# Fitting a minibinder to a pyridoxamine 5'-phosphate oxidase domain protein

How does a small helical protein grip a surface that mixes greasy side chains, charges and bare backbone? Nonpolar groups favor burial, while polar groups give up water reluctantly unless they find a partner. That was the problem posed by our target, a pyridoxamine 5'-phosphate oxidase N-terminal domain-containing protein from unclassified Candidatus Saccharibacteria.

The target sequence: MKNEEIENIIREYLPQVVHMSLATSHENKPWVCEVHFAYDDDLNLYFVSSKNRRHSQEIEANPYVAGNIVTQHHKHQKVRGVYFEGQAQAVDISDDTDHAYKTYIERLGGWDGLLKEISKDGDAAIYKITVENFYLFDSYESARGKFQLAWGKSV

The starting binder, 69 residues long: HRKLTEAELRKLERELRSKLVLLEFHSVGPGSDDGDFAAKIARSKSGLERVARYAREAREIVEELLRQA

Here is the predicted structure of the unmutated complex.
């Protein structure tokens, strides 16, 4: 499968899922959480969490993350999931024109206090995941198809 | 009305699913690891307006799929 085909399948799949399992680590010990996510045209992933959560603290110390974006499997679904790995960082948000903020709000919405809570001095943050690799699993077209897409290169 | 191609029908089906998952977003229960942000969004006026919009758009897609059946 060509990279363009893998990318198109991922772009068609992401709108159909609203949550992901996110893996973080500390001293070779893994942790997993479930968060809701947004994405932009460059396939960066975004989520909001309190800074005092274990996954947030682990990201602060170690930015390397992985995860999966999967939906409830129904019979006859061709795509079973999109996995990823990359790096997560809290984004400094100054106002409502910030790209990360607009990206999150456009997909998931917000409330009147959100912008203050995710500011630099707030108790929460938007985390941006810069994806380095996607992995597409397609079990119906090939018996154990796994297709890798290198991602995140900037020109 | 115009007959849609198979590719156009599949696109509508994907769009329907995307509206349905966004409607479901407001059903996040206690214990979500991104705190109660989903619940705050769902209870806001903006969140309810989004739900109403997604419900209307999903109905419009279903009505088109019925016309193609």
């Amino acid at each position: 499968m060509k990279n363009e085909e893998i990318e198109n399948i991922i772009r068609e799949y992401l709108p159909q899922v609203v949550h992901m399992s996110l893996a973080t680590s500390h001293e070779n010990k893994p942790w997993v959480c479930e968060v809701h996510f947004a994405y932009d045209d460059d396939l960066n992933l975004y989520f909001v969490s309190s800074k005092n959560r274990r996954h947030s603290q682990e990201i602060e110390a170690n930015p390397y993350v992985a995860g999966n974006i999967v939906t409830q499997h129904h019979k006859h679904q061709k795509v079973r999931g999109v996995y990823f790995e990359g790096q997560a960082q809290a984004v400094d948000i100054s106002d409502d024109t910030d790209h990360a903020y607009k990206t999150y709000i456009e997909r998931l919405g917000g409330w009147d206090g959100l912008l203050k809570e995710i500011s630099k001095d707030g108790d929460a943050a938007i985390y941006k995941i810069t994806v380095e690799n996607f992995y597409l699993f397609d079990s119906y077209e090939s018996a154990r198809g796994k297709f890798q897409l290198a991602w995140g290169k900037s020109v | 009305h115009r007959k849609l191609t198979e590719a156009e029908l599949r696109k509508l089906e994907r769009e329907l699913r995307s509206k349905l998952v966004l409607l479901e977003f407001h059903s996040v229960g206690p214990g979500s690891d991104d705190g109660d942000f989903a619940a705050k969004i769902a209870r806001s006026k903006s969140g309810l307006e989004r739900v109403a919009r997604y419900a209307r758009e999903a109905r419009e897609i279903v009505e088109e799929l019925l016309r193609q059946a």

Every structure here was predicted and every outcome computed at the interface, with nothing measured. Each round edited the binder and compared it with the baseline, the best design up to that point.

## Round 1: F25H

We began in the binder's first helix, where F25 rested against target V18, H36 and L108. Histidine there was predicted to weaken binding. No reliable pose emerged, but a smaller, polar ring probably suited this largely nonpolar patch poorly.

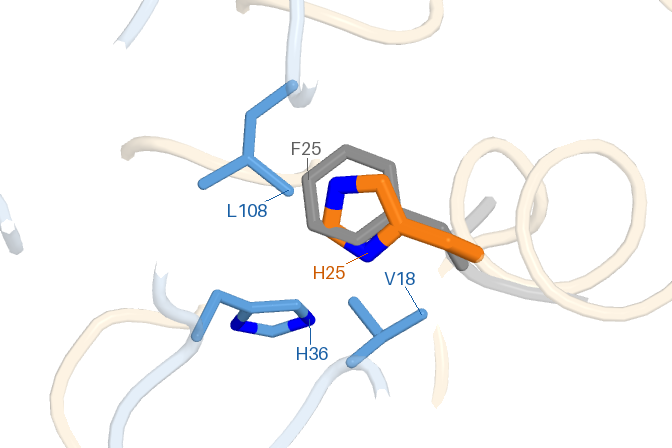
F25H beside target V18, H36 and L108, with the old side chain gray, the new one orange and target residues blue. These views use one predicted model apiece and draw its polar contacts as dashes; the discussion ignores those that don't recur across predictions.

## Round 2: D34S

Binder loop residue D34 lay against target V35 and H36, hydrogen bonding to the latter's backbone and side chain. With serine, predicted binding was essentially unchanged. S34 held no steady contact, but binder H26 and S46 gained hydrogen bonds to the backbone of target L108 and G110, perhaps compensating. We kept D34.

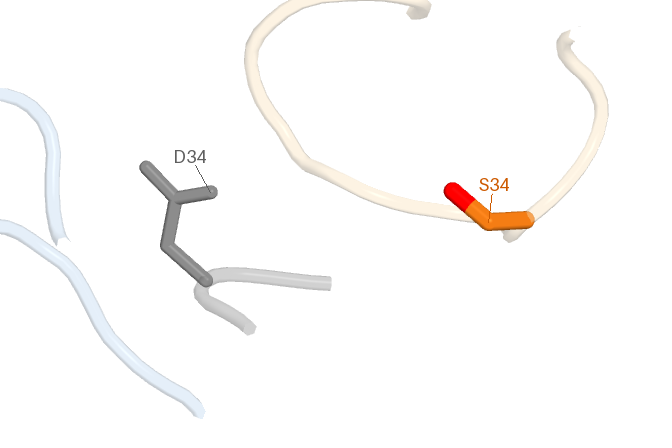
D34S, with the old binder laid onto the new pose and no target residue near enough to draw.

## Round 3: P30L

P30, in the same loop, had no stable contact with the target. Leucine was expected to enhance affinity, and it entered the baseline.

L30 made no stable contact either. Elsewhere, binder V21 reached target V18 and binder S46 bonded to the backbone of target G110, while binder D33 lost its hold on target C33 and E34. Removing proline's constraint may have let the binder settle differently.

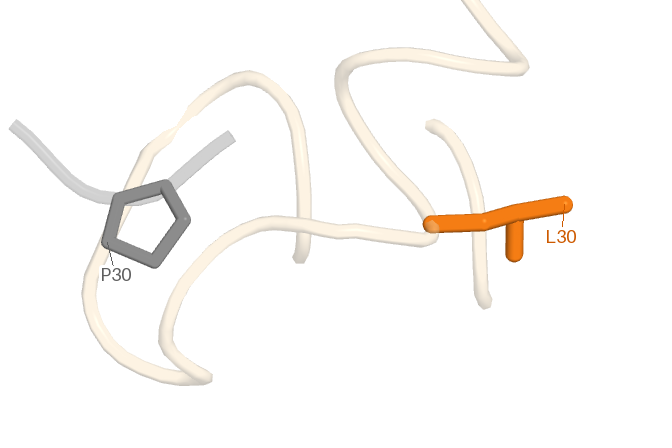
P30L, with the old binder overlaid on the new pose and no target residue within drawing range.

## Round 4: F25Y

Next, binder F25, still against target V18, H36 and L108, gained a hydroxyl. Predicted affinity decreased sharply, and the complex could not be modelled with confidence. Taken with histidine, this suggested a patch that tolerated polar groups badly.

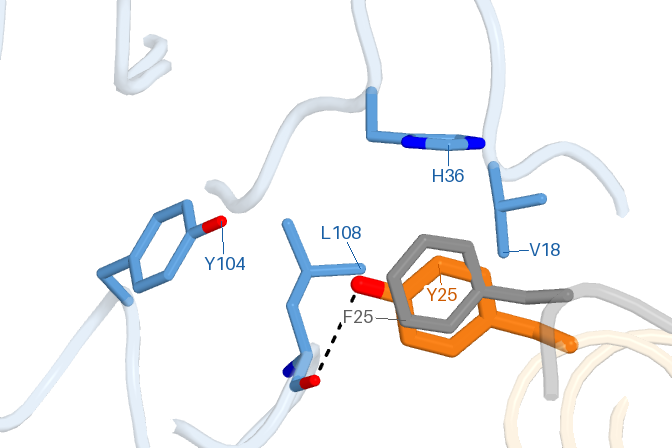
F25Y with target V18, H36, Y104 and L108.

## Round 5: S46A

S46, in the binder's third helix, hydrogen bonded to the backbone of target G110. Alanine proved inferior by the score. That bond vanished, as did one from binder R50 to the backbone of target R107. New backbone bonds from binder S18 and H26, to target P15 and L108, apparently did not make up the difference.

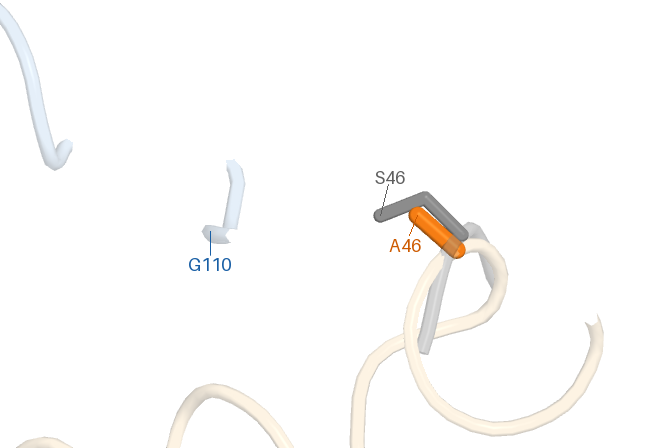
S46A next to target G110.

## Round 6: R14H+I41M+R50Q

Each binder helix took an edit. R14 had formed a salt bridge with target E12 and touched Q16, I41 had covered target G109 through W111, and R50 had bonded to the backbone of target I105 through R107. Predicted binding was greatly reduced, with no trustworthy pose. Losing the arginines' reach and charge was a plausible cause, though the edits could not be separated.

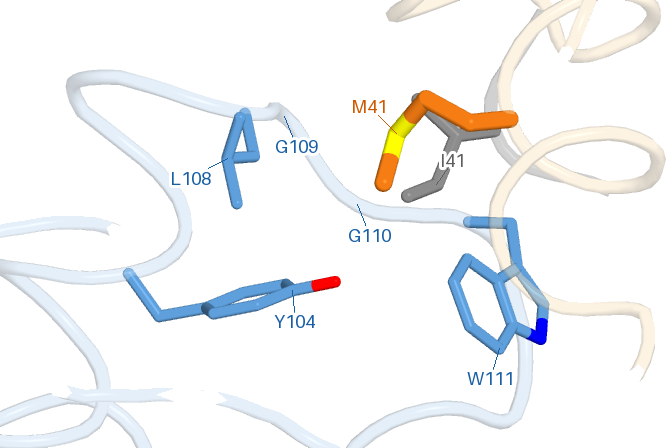
I41M among target Y104, L108, G109, G110 and W111.

## Round 7: F25M+F37Y+I41F

Here the binder's hydrophobic contacts changed together: F25 on target V18, H36 and L108; F37 on target V48, S49, W111 and A124; and I41 on target G109 through W111. The combination was expected to reduce affinity severely, and its placement was uncertain. The replacements were still largely nonpolar, so shape may have mattered.

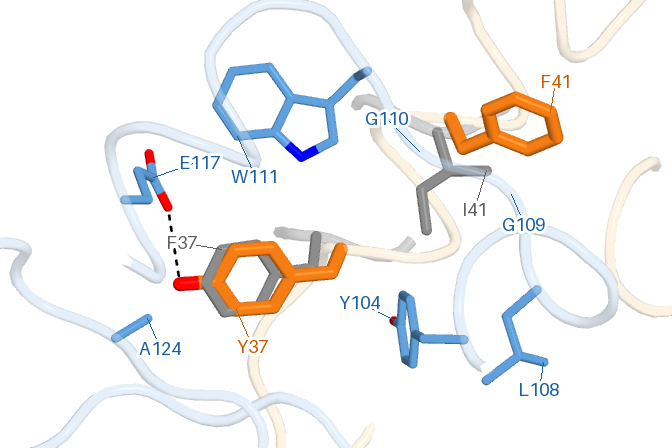
F37Y and I41F with target Y104, L108, G109, G110, W111, E117 and A124.

## Round 8: R14A+R17I+S44T

Binder R14 paired with target E12, and binder R17 touched target Q16 and hydrogen bonded to T71. Binder loop residue S44 bonded to the backbone of target G110 and leaned on W111. Predicted affinity fell steeply, leaving no dependable model. Several polar contacts were at stake, so no single edit could be blamed.

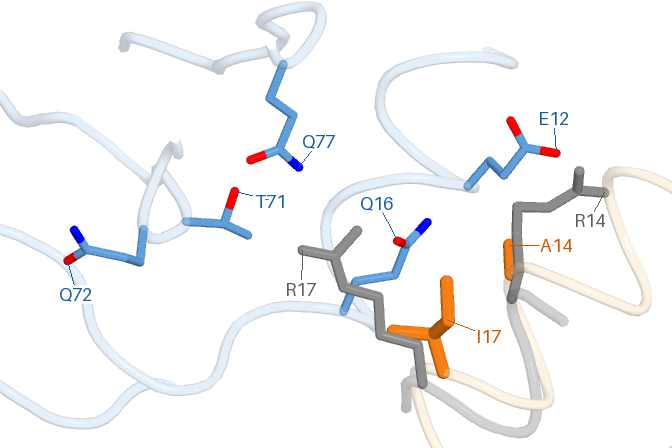
R17I and R14A near target E12, Q16, T71, Q72 and Q77.

## Round 9: R17A+V21T+I41S

Besides R17's contacts with target Q16 and T71, this round touched binder V21, seated on target Q16 through V18, and binder I41, over target G109 through W111. The variant was far inferior by the score and had no convincing pose. Putting hydroxyls at two nonpolar contacts may have made burial too costly.

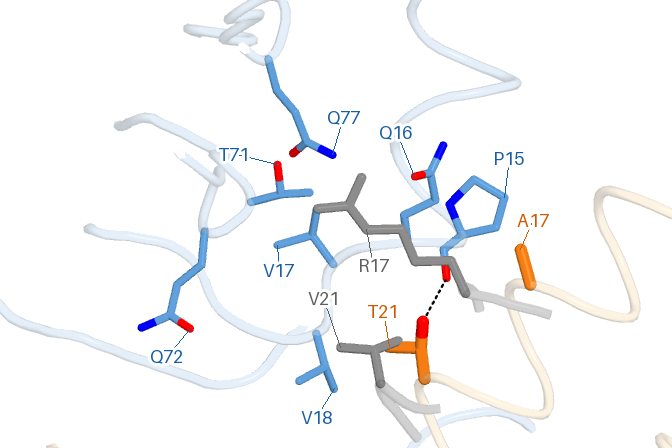
V21T and R17A with target P15, Q16, V17, V18, T71, Q72 and Q77.

## Round 10: S44Q

Binder S44 held the backbone of target G110, beside W111. Glutamine was predicted to weaken binding greatly. The pose was unresolved, but a longer side chain might well have overshot a partner that serine just reached.

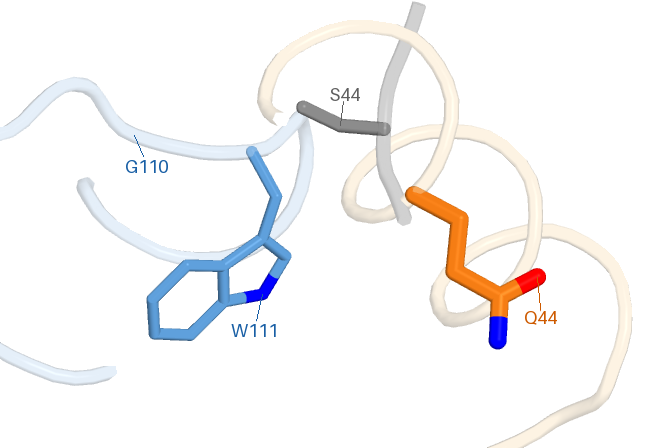
S44Q by target G110 and W111, with the variant laid onto the earlier pose.

## Round 11: S44K

Lysine then replaced the same binder serine, against target G110 and W111. Predicted binding was again much reduced, without a credible pose. Since neutral and charged replacements fared alike, size looked the likelier problem.

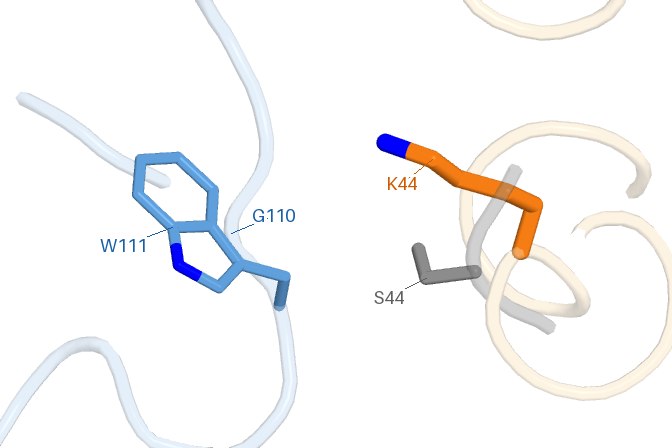
S44K alongside target G110 and W111.

## Round 12: R14I+R17N+L22Y

Back in the binder's first helix, R14 engaged target E12 and Q16, R17 engaged target Q16 and T71, and L22 only grazed target V18 and R107. These edits were expected to reduce affinity drastically, and no firm pose was found. The salt bridge was necessarily gone, though tyrosine's bulk could also have interfered.

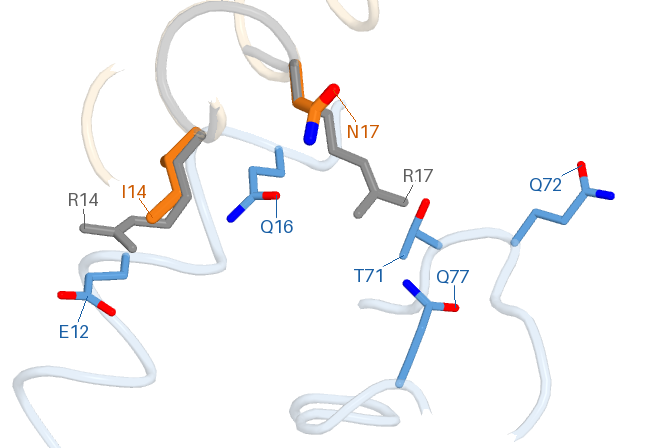
R14I and R17N near target E12, Q16, T71, Q72 and Q77, with the variant placed on the earlier pose.

## Round 13: R14K+F37K+R50L

Binder R14 bridged to target E12, binder F37 filled the space by target V48 and W111, and binder R50 gripped the backbone of target I105 through R107. Predicted affinity decreased heavily, with no reliable arrangement of the chains. Position 14 kept its charge, but K37 risked burying one and the side chain of L50 could not hydrogen bond. Any of the edits might have contributed.

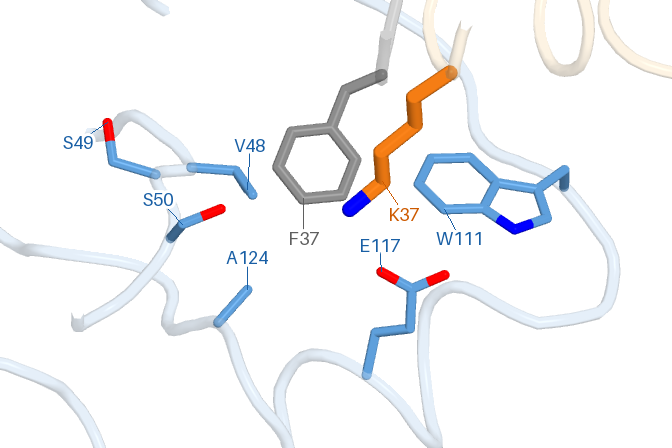
F37K with target V48, S49, S50, W111, E117 and A124, the variant superimposed on the earlier pose.

## Round 14: R17S+S18A+G31P

Binder R17 touched target Q16 and T71, binder S18 sat on target P15, and binder G31 had no lasting contact. Together the edits were predicted to strengthen binding, and all were carried forward.

S17 hydrogen bonded to target Q16, A18 stayed on P15, and P31 brushed H36. Binder H26 gained a bond to the backbone of target L108 and binder R10 met target H76, while binder S46 and R50 lost their bonds to target G110 and R107. Alanine's helix preference and a stiffer loop may have helped, but neither was tested alone.

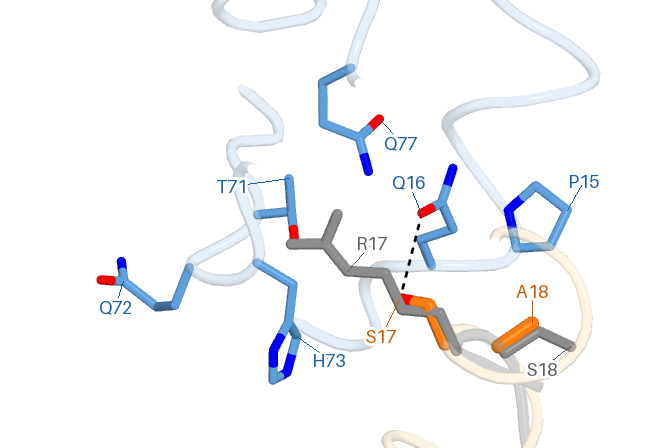
R17S and S18A with target P15, Q16, T71, Q72, H73 and Q77.

## Round 15: L30V+F37N

Binder L30 now skimmed target H36, while F37, in the second helix, lay against target V48, S49, W111 and A124. Predicted binding was improved, and this pair joined the baseline.

V30 still only skimmed target H36. N37 kept contact with target W111 and hydrogen bonded to the backbone of V48. A compact amide could plausibly satisfy that backbone where the longer tyrosine and lysine could not, although every edit at this position had company. Binder A18 and V21 also gained contacts with target Q16 and V17, while binder R10 left target H76 and approached the like charge of K78.

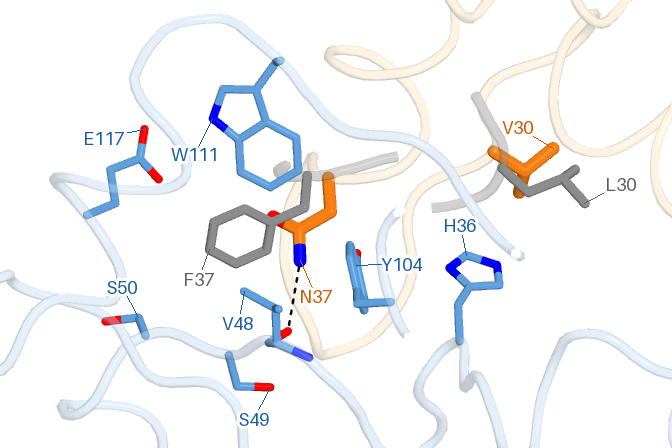
F37N and L30V with target H36, V48, S49, S50, Y104, W111 and E117.

## Round 16: S44T

In this baseline, binder S44 still bonded to the backbone of target G110. With threonine, predicted affinity decreased. T44 rested on target W111 but lacked the bond, and other contacts shifted. As with glutamine and lysine, extra bulk seemed to hinder a close approach to the backbone.

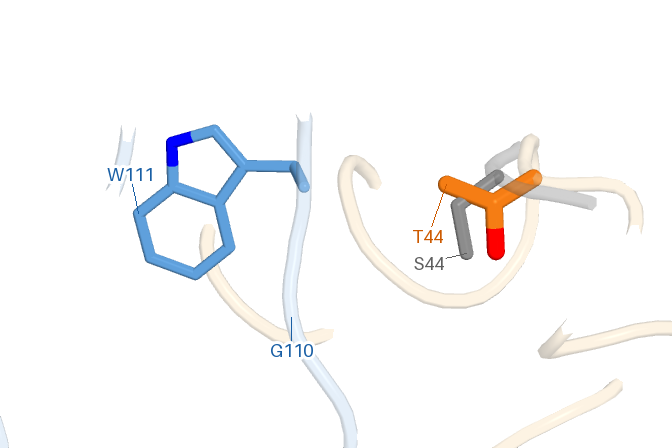
S44T against target G110 and W111.

## Round 17: E13R+S17R

Binder E13 had no steady partner, and binder S17 hydrogen bonded to target Q16. Two arginines left predicted binding about the same, so the baseline stood. R13 found no partner, and R17 touched target Q16 without the bond. This hinted that serine alone had not driven the gain in round 14.

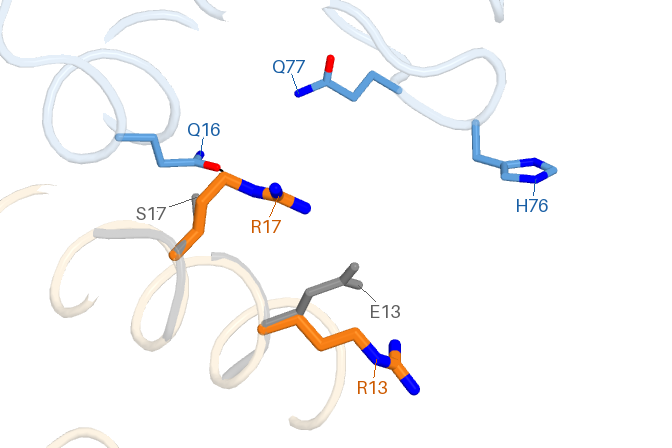
S17R and E13R near target Q16, H76 and Q77.

## The resulting design

The best design came from round 15 and carried R17S+S18A+P30V+G31P+F37N relative to the start. It was far superior by the score, with a confidently predicted interface.

Its sequence: HRKLTEAELRKLERELSAKLVLLEFHSVGVPSDDGDNAAKIARSKSGLERVARYAREAREIVEELLRQA

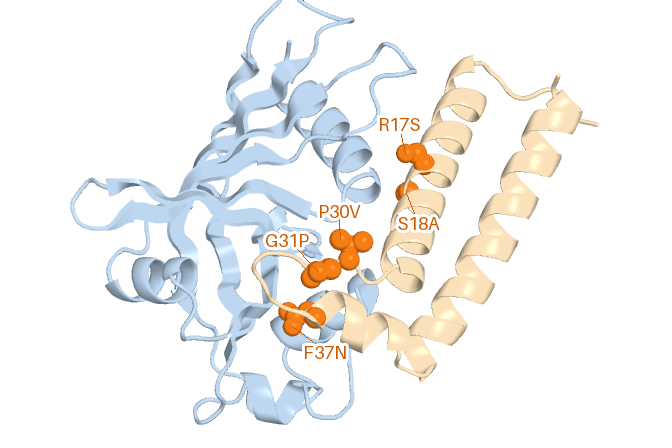
The final complex, with the target pale blue, the binder pale orange and side chains that differ from the start as orange spheres.

## What this target wanted

The predictions favored a mix of nonpolar packing and hydrogen bonds to exposed target backbone. The clearest preferences were phenylalanine at binder position 25, against target V18, H36 and L108, and a small serine at 44, reaching target G110.

They also favored keeping binder V21 and I41 as nonpolar contacts, R14 paired with target E12, and R50 on the backbone of target I105 and E106, although these were only edited in combination. Asparagine suited position 37, between target W111 and the V48 backbone. Binder H26 and D33 added backbone bonds, and K40 paired with target E117, but none was tested.

Binder positions 17 and 34 looked more forgiving, and the loop at 30 and 31 seemed worth tuning despite little direct contact. The models argued against polar rings at 25, anything larger than serine at 44, alanine at 46 in the one setting tried, and replacing several anchoring residues at once.